Designing a minibinder against a putative DNA methylase

This site poses the problem of covering a nonpolar helix face while satisfying the charges around it. The target is a putative DNA methylase from the Terrabacteria group, or possibly one domain of it. Glycine and alanine leave low spots beside its leucines, and lysine, arginine and glutamate line the rim.

Target sequence: MTPAEAFLWQKLRGSRLGWFHFRRQQIIDGFIADFYCQAAGLVVELDGAVHDERKGYDAERDAIIAAHGLRILRFPNSRIESEVGTVLAEILAAAREATADP

Starting binder, 64 residues: QNFRHLILKISRAPRRRGVRFVEEDFASIFRILLDDQGSENKDELLAEAMRVAREILAEDRAAQ

A model of the two together, with the target as the first chain:
């Protein structure tokens, strides 16, 4: 787990953010999601600033996750390190948006 | 004091139409941030942050 992933996990664990329960490294149809909230159908992914060979399959991965009815939020690692407060706000907003429609 | 700047940044962040923050959303975030600091006056800081957040939320409601 990268330093940025570990840092964000400390903020999300224990249902600290709006009582939404997140899991780490959730397997979805053969892909590993960084963070996943089942109640909100929400996947959160952290992206590095440099090229990564795994970037080549983000589009296929996104399509599979979308086919499961899940929403993906992506944040560059630099935002986790410098403005985690607004990252948490965006995650919470997405989770509330996903659960607001009965 | 620094809370006003952060709250304004959070409240102005891009989000889908119709999604609004409530007081509980700010409380949730500020508890996370303040608990990790270990500040002796975190209860006072949280109360001030929530006062500022309530002012901003009232402005947002007036704008709808």
């Amino acid at each position: 787990m990268t330093p940025a992933e570990a840092f964000l996990w400390q903020k999300l664990r224990g249902s600290r953010l709006g009582w939404f329960h997140f899991r780490r490294q959730q397997i979805i149809d053969g892909f590993i999601a960084d963070f996943y909230c089942q109640a909100a159908g929400l996947v959160v992914e952290l992206d590095g600033a440099v090229h990564d060979e795994r970037k080549g399959y983000d589009a296929e991965r996104d399509a599979i996750i979308a086919a499961h009815g899940l929403r993906i939020l992506r944040f560059p690692n630099s935002r986790i390190e410098s403005e985690v407060g607004t990252v948490l706000a965006e995650i919470l907003a997405a989770a509330r948006e996903a659960t607001a429609d009965p | 004091q620094n809370f006003r700047h952060l709250i304004l940044k959070i409240s102005r962040a891009p989000r889908r139409r119709g999604v609004r923050f409530v007081e509980e959303d700010f409380a949730s975030i500020f508890r996370i941030l303040l608990d990790d600091q270990g500040s002796e006056n975190k209860d006072e800081l949280l109360a001030e942050a929530m006062r500022v957040a309530r002012e901003i939320l009232a402005e947002d409601r007036a704008a709808q």

All structures and binding effects here are computed, and none is measured.

In the starting model, binder I10 on helix 1, F21 in the following loop, and I29, I32 and L33 on helix 2 cover the target helix between G85 and A93. At the rim, binder K9 pairs with target E83, binder D25 with target R96, and binder D36 with target K11 and R16. Each candidate is made from the best binder so far, called the parent, and is compared with it.

1. The binder bearing F to L at position 21 is predicted to stick to the target better than the parent. Leucine keeps the ring's contacts with target A89 and A93 and also reaches target L92, although binder D25 packs less against target R96. A branched aliphatic side chain may fit this shallow surface better than a flat ring. This candidate becomes the parent.

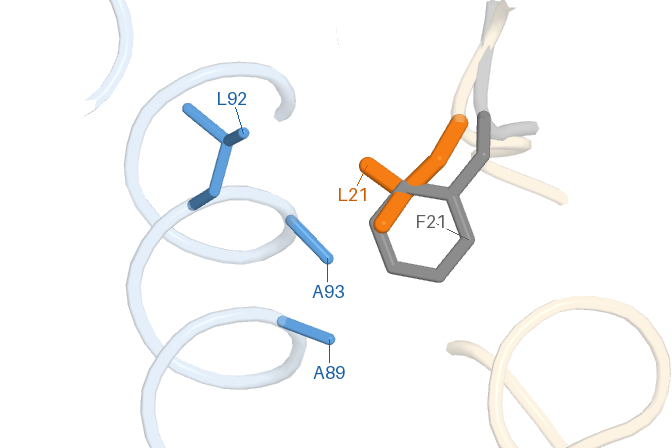
F to L at position 21 beside target A89, L92 and A93, with the old side chain gray, the new one orange and target residues blue. Dashes in these pictures mark polar contacts in a single prediction; the description keeps to bonds found in a majority of the models.

2. The way I see it, R to Y at position 16 with D to Q at position 36 is a loss for predicted binding. Binder Y16 rests on target E97 and removes a positive charge from beside target R71. Binder Q36 hydrogen-bonds to target K11 but gives up the salt bridges to target K11 and R16. Those bridges are the likelier cost, though the two substitutions cannot be separated.

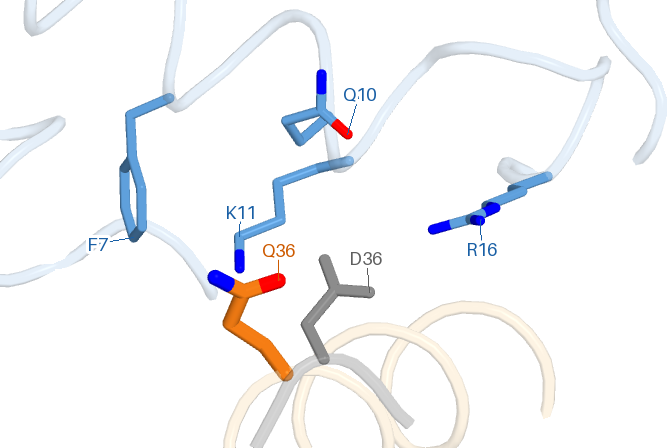
D to Q at position 36, with target F7, Q10, K11 and R16.

3. The computed outcome of I to A at position 7 is a loss of binding to the target. Neither side chain touches the target steadily, yet binder L21 leaves target A89 and L92, while binder A13 and P14 meet target E90. The isoleucine may help set the position of helix 1 from within the binder.

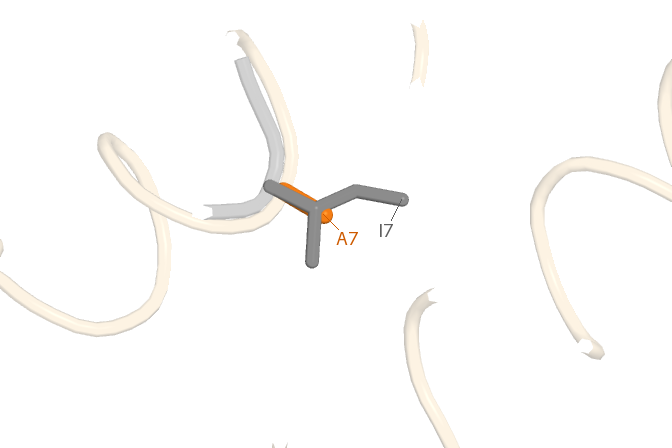
I to A at position 7, with no target residue close enough to draw.

4. Next is the candidate with I to L at position 10 and R to Q at position 17. Predicted verdict: impaired binder. Binder L10 adds target G85 and T86 to its contact with target A89, while binder Q17 loses the salt bridge to target E97 and only grazes the surface. Either substitution could be responsible, and the wider contact at position 10 does not carry the pair.

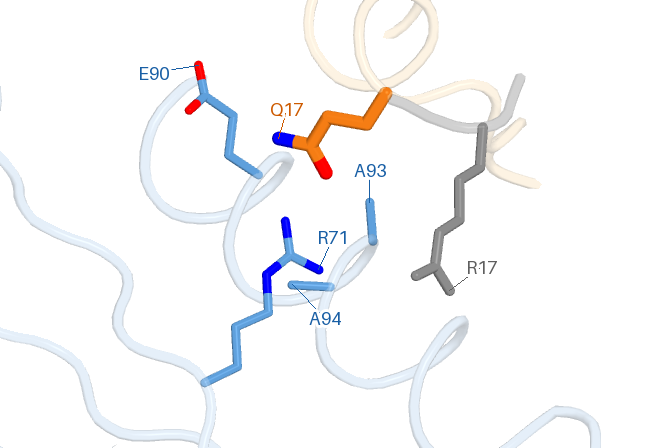
R to Q at position 17 near target R71, E90, A93 and A94, with the parent laid onto the new pose.

5. Introducing R to W at position 17 and D to Y at position 25 greatly lowers the binder's predicted affinity. Both rings find partners: binder W17 lies against target A93 and R96, and binder Y25 covers target A89, L92 and A93, hydrogen-bonding to the backbone of that A89. However, the salt bridges to target E97 and R96 are gone. The added packing apparently cannot make up for the lost charge pairing.

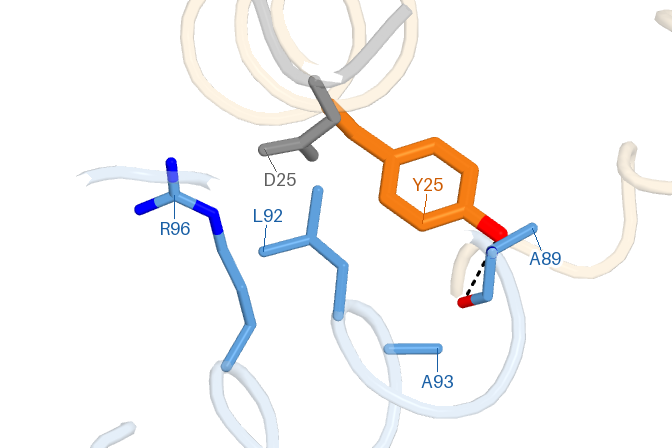
D to Y at position 25, with target A89, L92, A93 and R96.

6. The binder bearing D to E at position 35 is expected to stick about as well as the parent. The longer side chain turns a glancing contact with target R16 into a salt bridge. That arginine already pairs with binder D36, so a second acid may add little. The substitution is not kept.

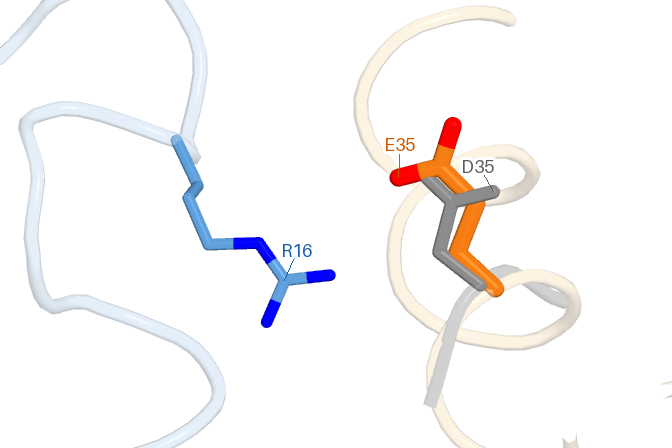
D to E at position 35, beside target R16.

7. As I read it, R to K at position 17 with D to P at position 25 is a large loss for predicted binding. Binder K17 keeps its charge but not the hold on target E97. Binder P25 touches target L92 and R96 but cannot form a salt bridge, and binder L21 slips off target A89 and L92. Proline may also distort helix 2, though its share of the loss is unknown.

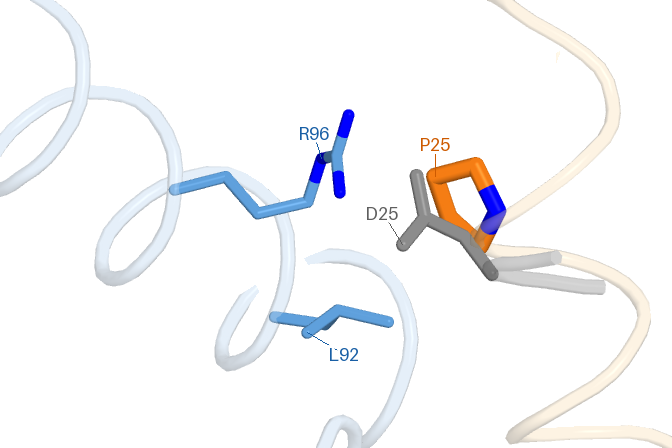
D to P at position 25, with target L92 and R96.

8. The modelled outcome of D to E at position 25 with E to R at position 48 is a loss of binding. Binder E25 retains the bridge to target R96, binder D35 gains one to target R16, and position 48 stays off the interface. These contacts do not explain the loss. The more flexible acid or the charge reversal on helix 3 could be at fault.

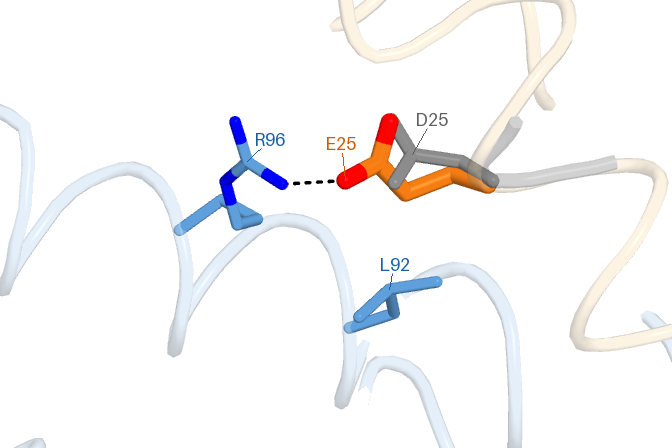
D to E at position 25, with target L92 and R96.

9. Next is the candidate with I to Y at position 29 and D to A at position 36. Predicted verdict: severely impaired binder. In the parent, I29 nestles among target L88, A89 and L92, and binder D36 bridges target K11 and R16. The candidate cannot be placed reliably on the target, so its contacts are unknown. Plausibly, tyrosine crowds the center while alanine removes an anchor at the rim.

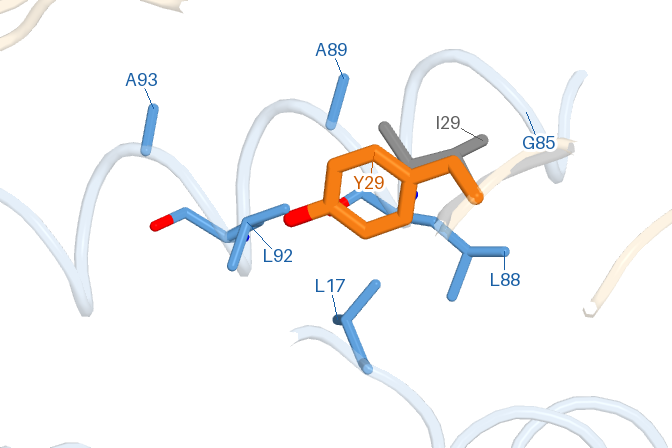
I to Y at position 29 near target L17, G85, L88, A89 and L92, with the candidate laid onto the parent's pose.

10. Introducing R to L at position 15 and R to Q at position 17 raises the binder's predicted affinity. Position 15 loses its contact with target A93, and position 17 trades its bridge to target E97 for packing against target E90. Binder P14 now meets target A89, binder L21 reaches target R96, and binder R16 no longer sits near the like charge of target R71. Thinning this run of arginines may let helix 1 settle more comfortably. The same glutamine appears in candidate 4, so it does not ensure a gain. Both substitutions pass into the new parent.

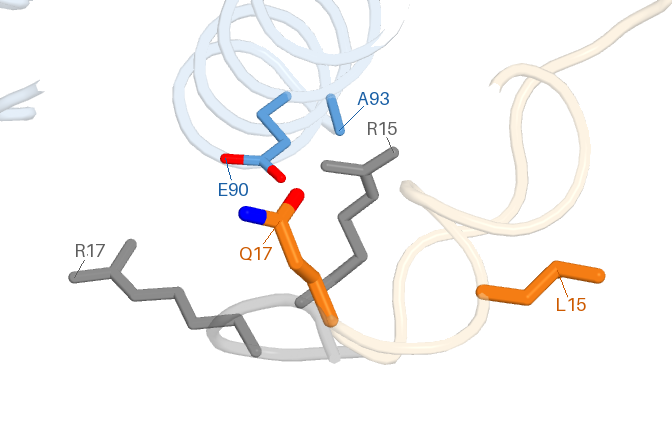
R to L at position 15 and R to Q at position 17 near target E90 and A93, with the parent laid onto the new pose.

11. The binder bearing L to K at position 21 and L to R at position 33 is predicted to stick far worse than the parent. Binder L21 normally lies against target L92, A93 and R96, and binder L33 covers target G85. No dependable arrangement of the complex emerges after the change. The probable cause is the cost of burying charges against a largely nonpolar face, though neither substitution is tested alone.

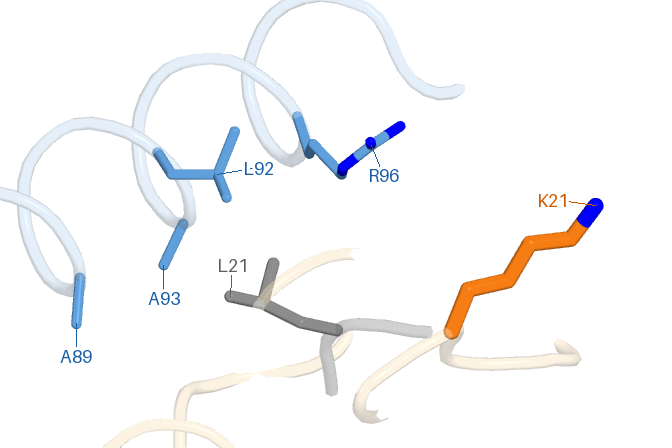
L to K at position 21, with target A89, L92, A93 and R96.

12. The way I see it, I to V at position 56 is a gain for predicted binding. This helix 3 position has no lasting contact with the target before or after, so the interface offers no explanation. Removing one methylene group might adjust how the binder's own helices pack. This candidate becomes the parent.

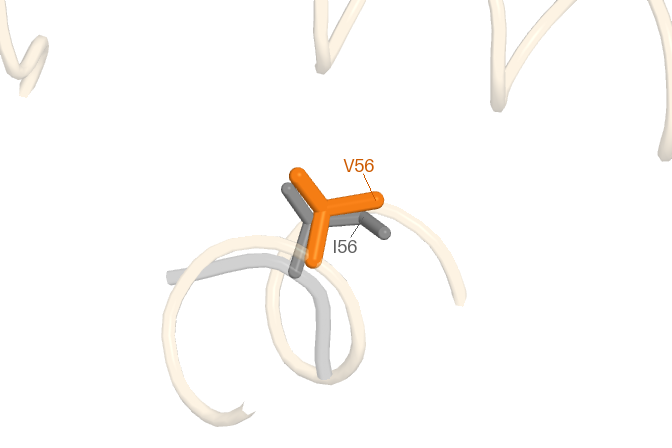
I to V at position 56, with no target residue close enough to draw.

13. The computed outcome of P to G at position 14 is a loss of binding. Proline sits against target A89 and A93, whereas glycine only brushes target A89. Binder I10, V19 and L21 also lose contacts, while binder A13 and Q17 gain some. The ring's packing or rigidity may be useful, at least with the parent's surrounding sequence.

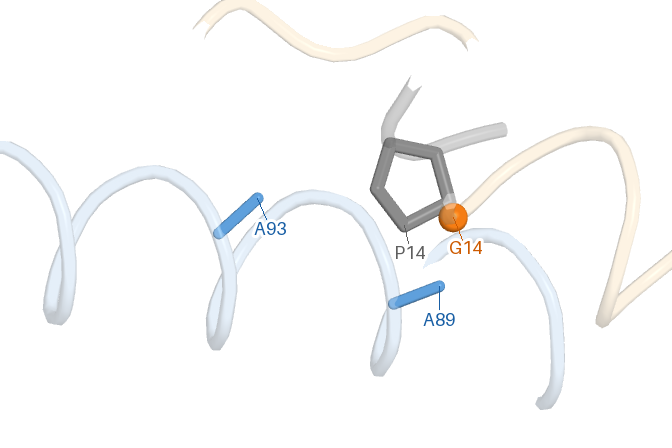
P to G at position 14, with target A89 and A93.

14. Next is the candidate with S to H at position 11. Predicted verdict: severely impaired binder. Neither residue engages the target steadily, but binder L21 loses target L92 and R96, and binder A13 meets target E90. The larger side chain may shift helix 1 and the loop in this sequence, though the contacts hardly account for so large a loss.

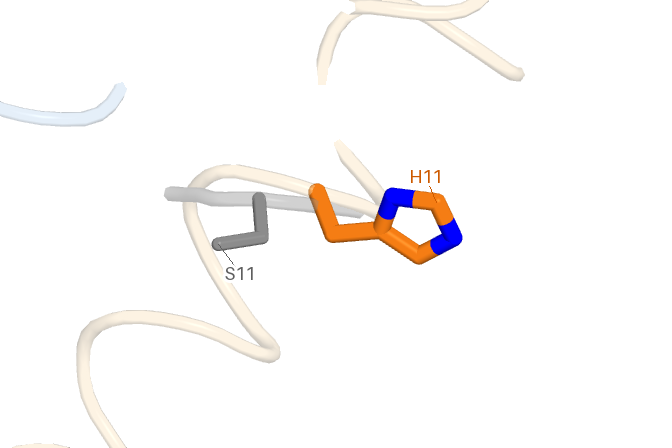
S to H at position 11, with no target residue close enough to draw.

15. Introducing F to L at position 30 sharply lowers the binder's predicted affinity. Neither side chain has a stable target partner. Even so, binder I10 leaves target T86 and binder L21 leaves target L92 and R96, while binder A13 picks up target T86 and E90. I infer that the ring supports the fold that presents the contact residues.

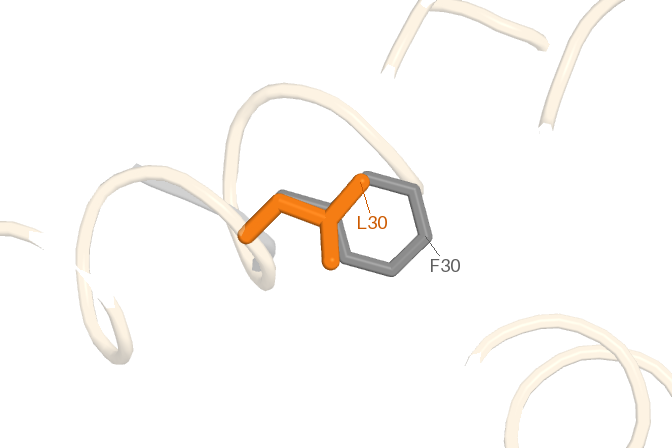
F to L at position 30, with no target residue close enough to draw.

16. The binder bearing K to P at position 42 is expected to stick about as well as the parent. Both residues stay off the interface, and binder Q17 gains some packing against target E90. The position lies near the start of helix 3, where proline is generally easier to accommodate. The parent stays as it is.

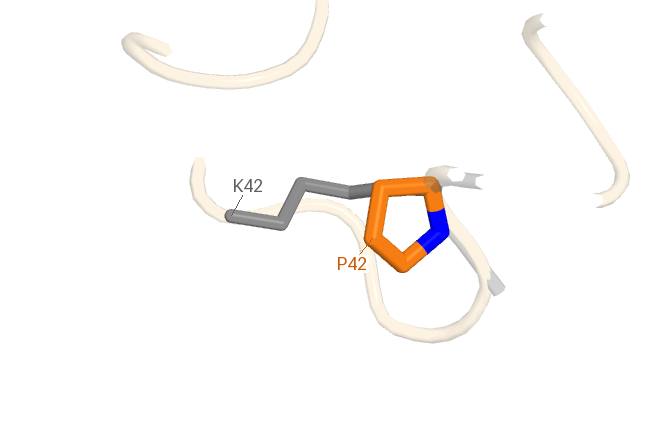
K to P at position 42, with no target residue close enough to draw.

17. As I read it, S to H at position 11 with P to G at position 14 is a non-event for predicted binding. Binder H11 has no steady partner, and binder G14 skims target A93. Binder I10 moves from target G85 and T86 to A89, binder Q17 hydrogen-bonds to target R71, and binder L21 loses target L92. Each substitution is harmful alone, so their effects do not simply add. Perhaps glycine gives helix 1 the freedom to accommodate histidine. The pair is not kept.

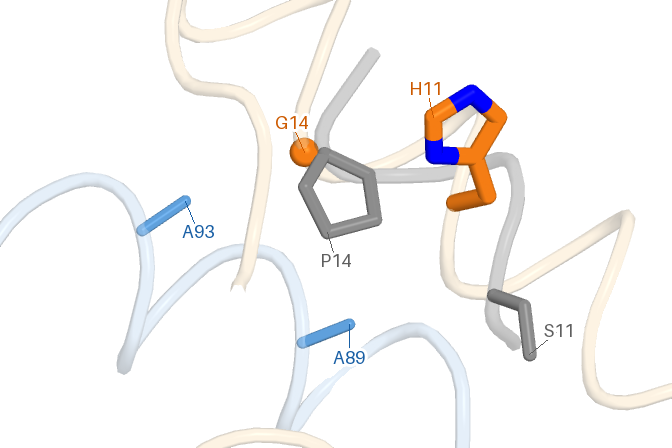
S to H at position 11 and P to G at position 14, with target A89 and A93.

The best design is candidate 12, which is predicted to bind far better than the starting binder and has a confidently modelled interface. It carries R to L at position 15, R to Q at position 17, F to L at position 21 and I to V at position 56.

Final sequence: QNFRHLILKISRAPLRQGVRLVEEDFASIFRILLDDQGSENKDELLAEAMRVAREVLAEDRAAQ

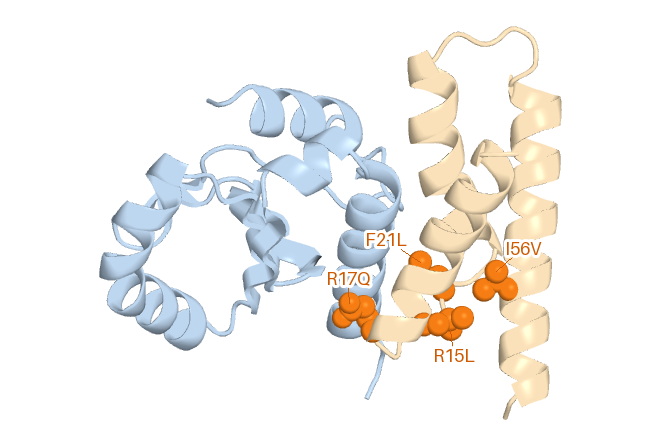
The whole final complex, with the target pale blue, the binder pale orange and the side chains that differ from the start as orange spheres.

The predictions favor an aliphatic center for a binder to this target. Binder L21 lies on target L92 and A93, where it does better than phenylalanine. Binder I10, P14, V19, I29 and L33 cover the rest of that helix face, and binder I32 reaches target L17 and L88. Around the center, the favored design has complementary polar groups: binder D25 for target R96, binder D36 for target K11 and R16, binder K9 for target E83, and binder S28 for the backbone of target R16 and G18. Support for binder positions 10, 25, 29, 33 and 36 comes from paired substitutions, and for positions 9, 19, 28 and 32 from modelled contacts alone.

The predictions also favor leucine and glutamine together over arginines at binder positions 15 and 17 and, away from the interface, binder I7, F30 and V56. They argue against putting charge or aromatic bulk in the nonpolar center, removing the acids at binder positions 25 and 36, and introducing binder H11 or G14 without the other.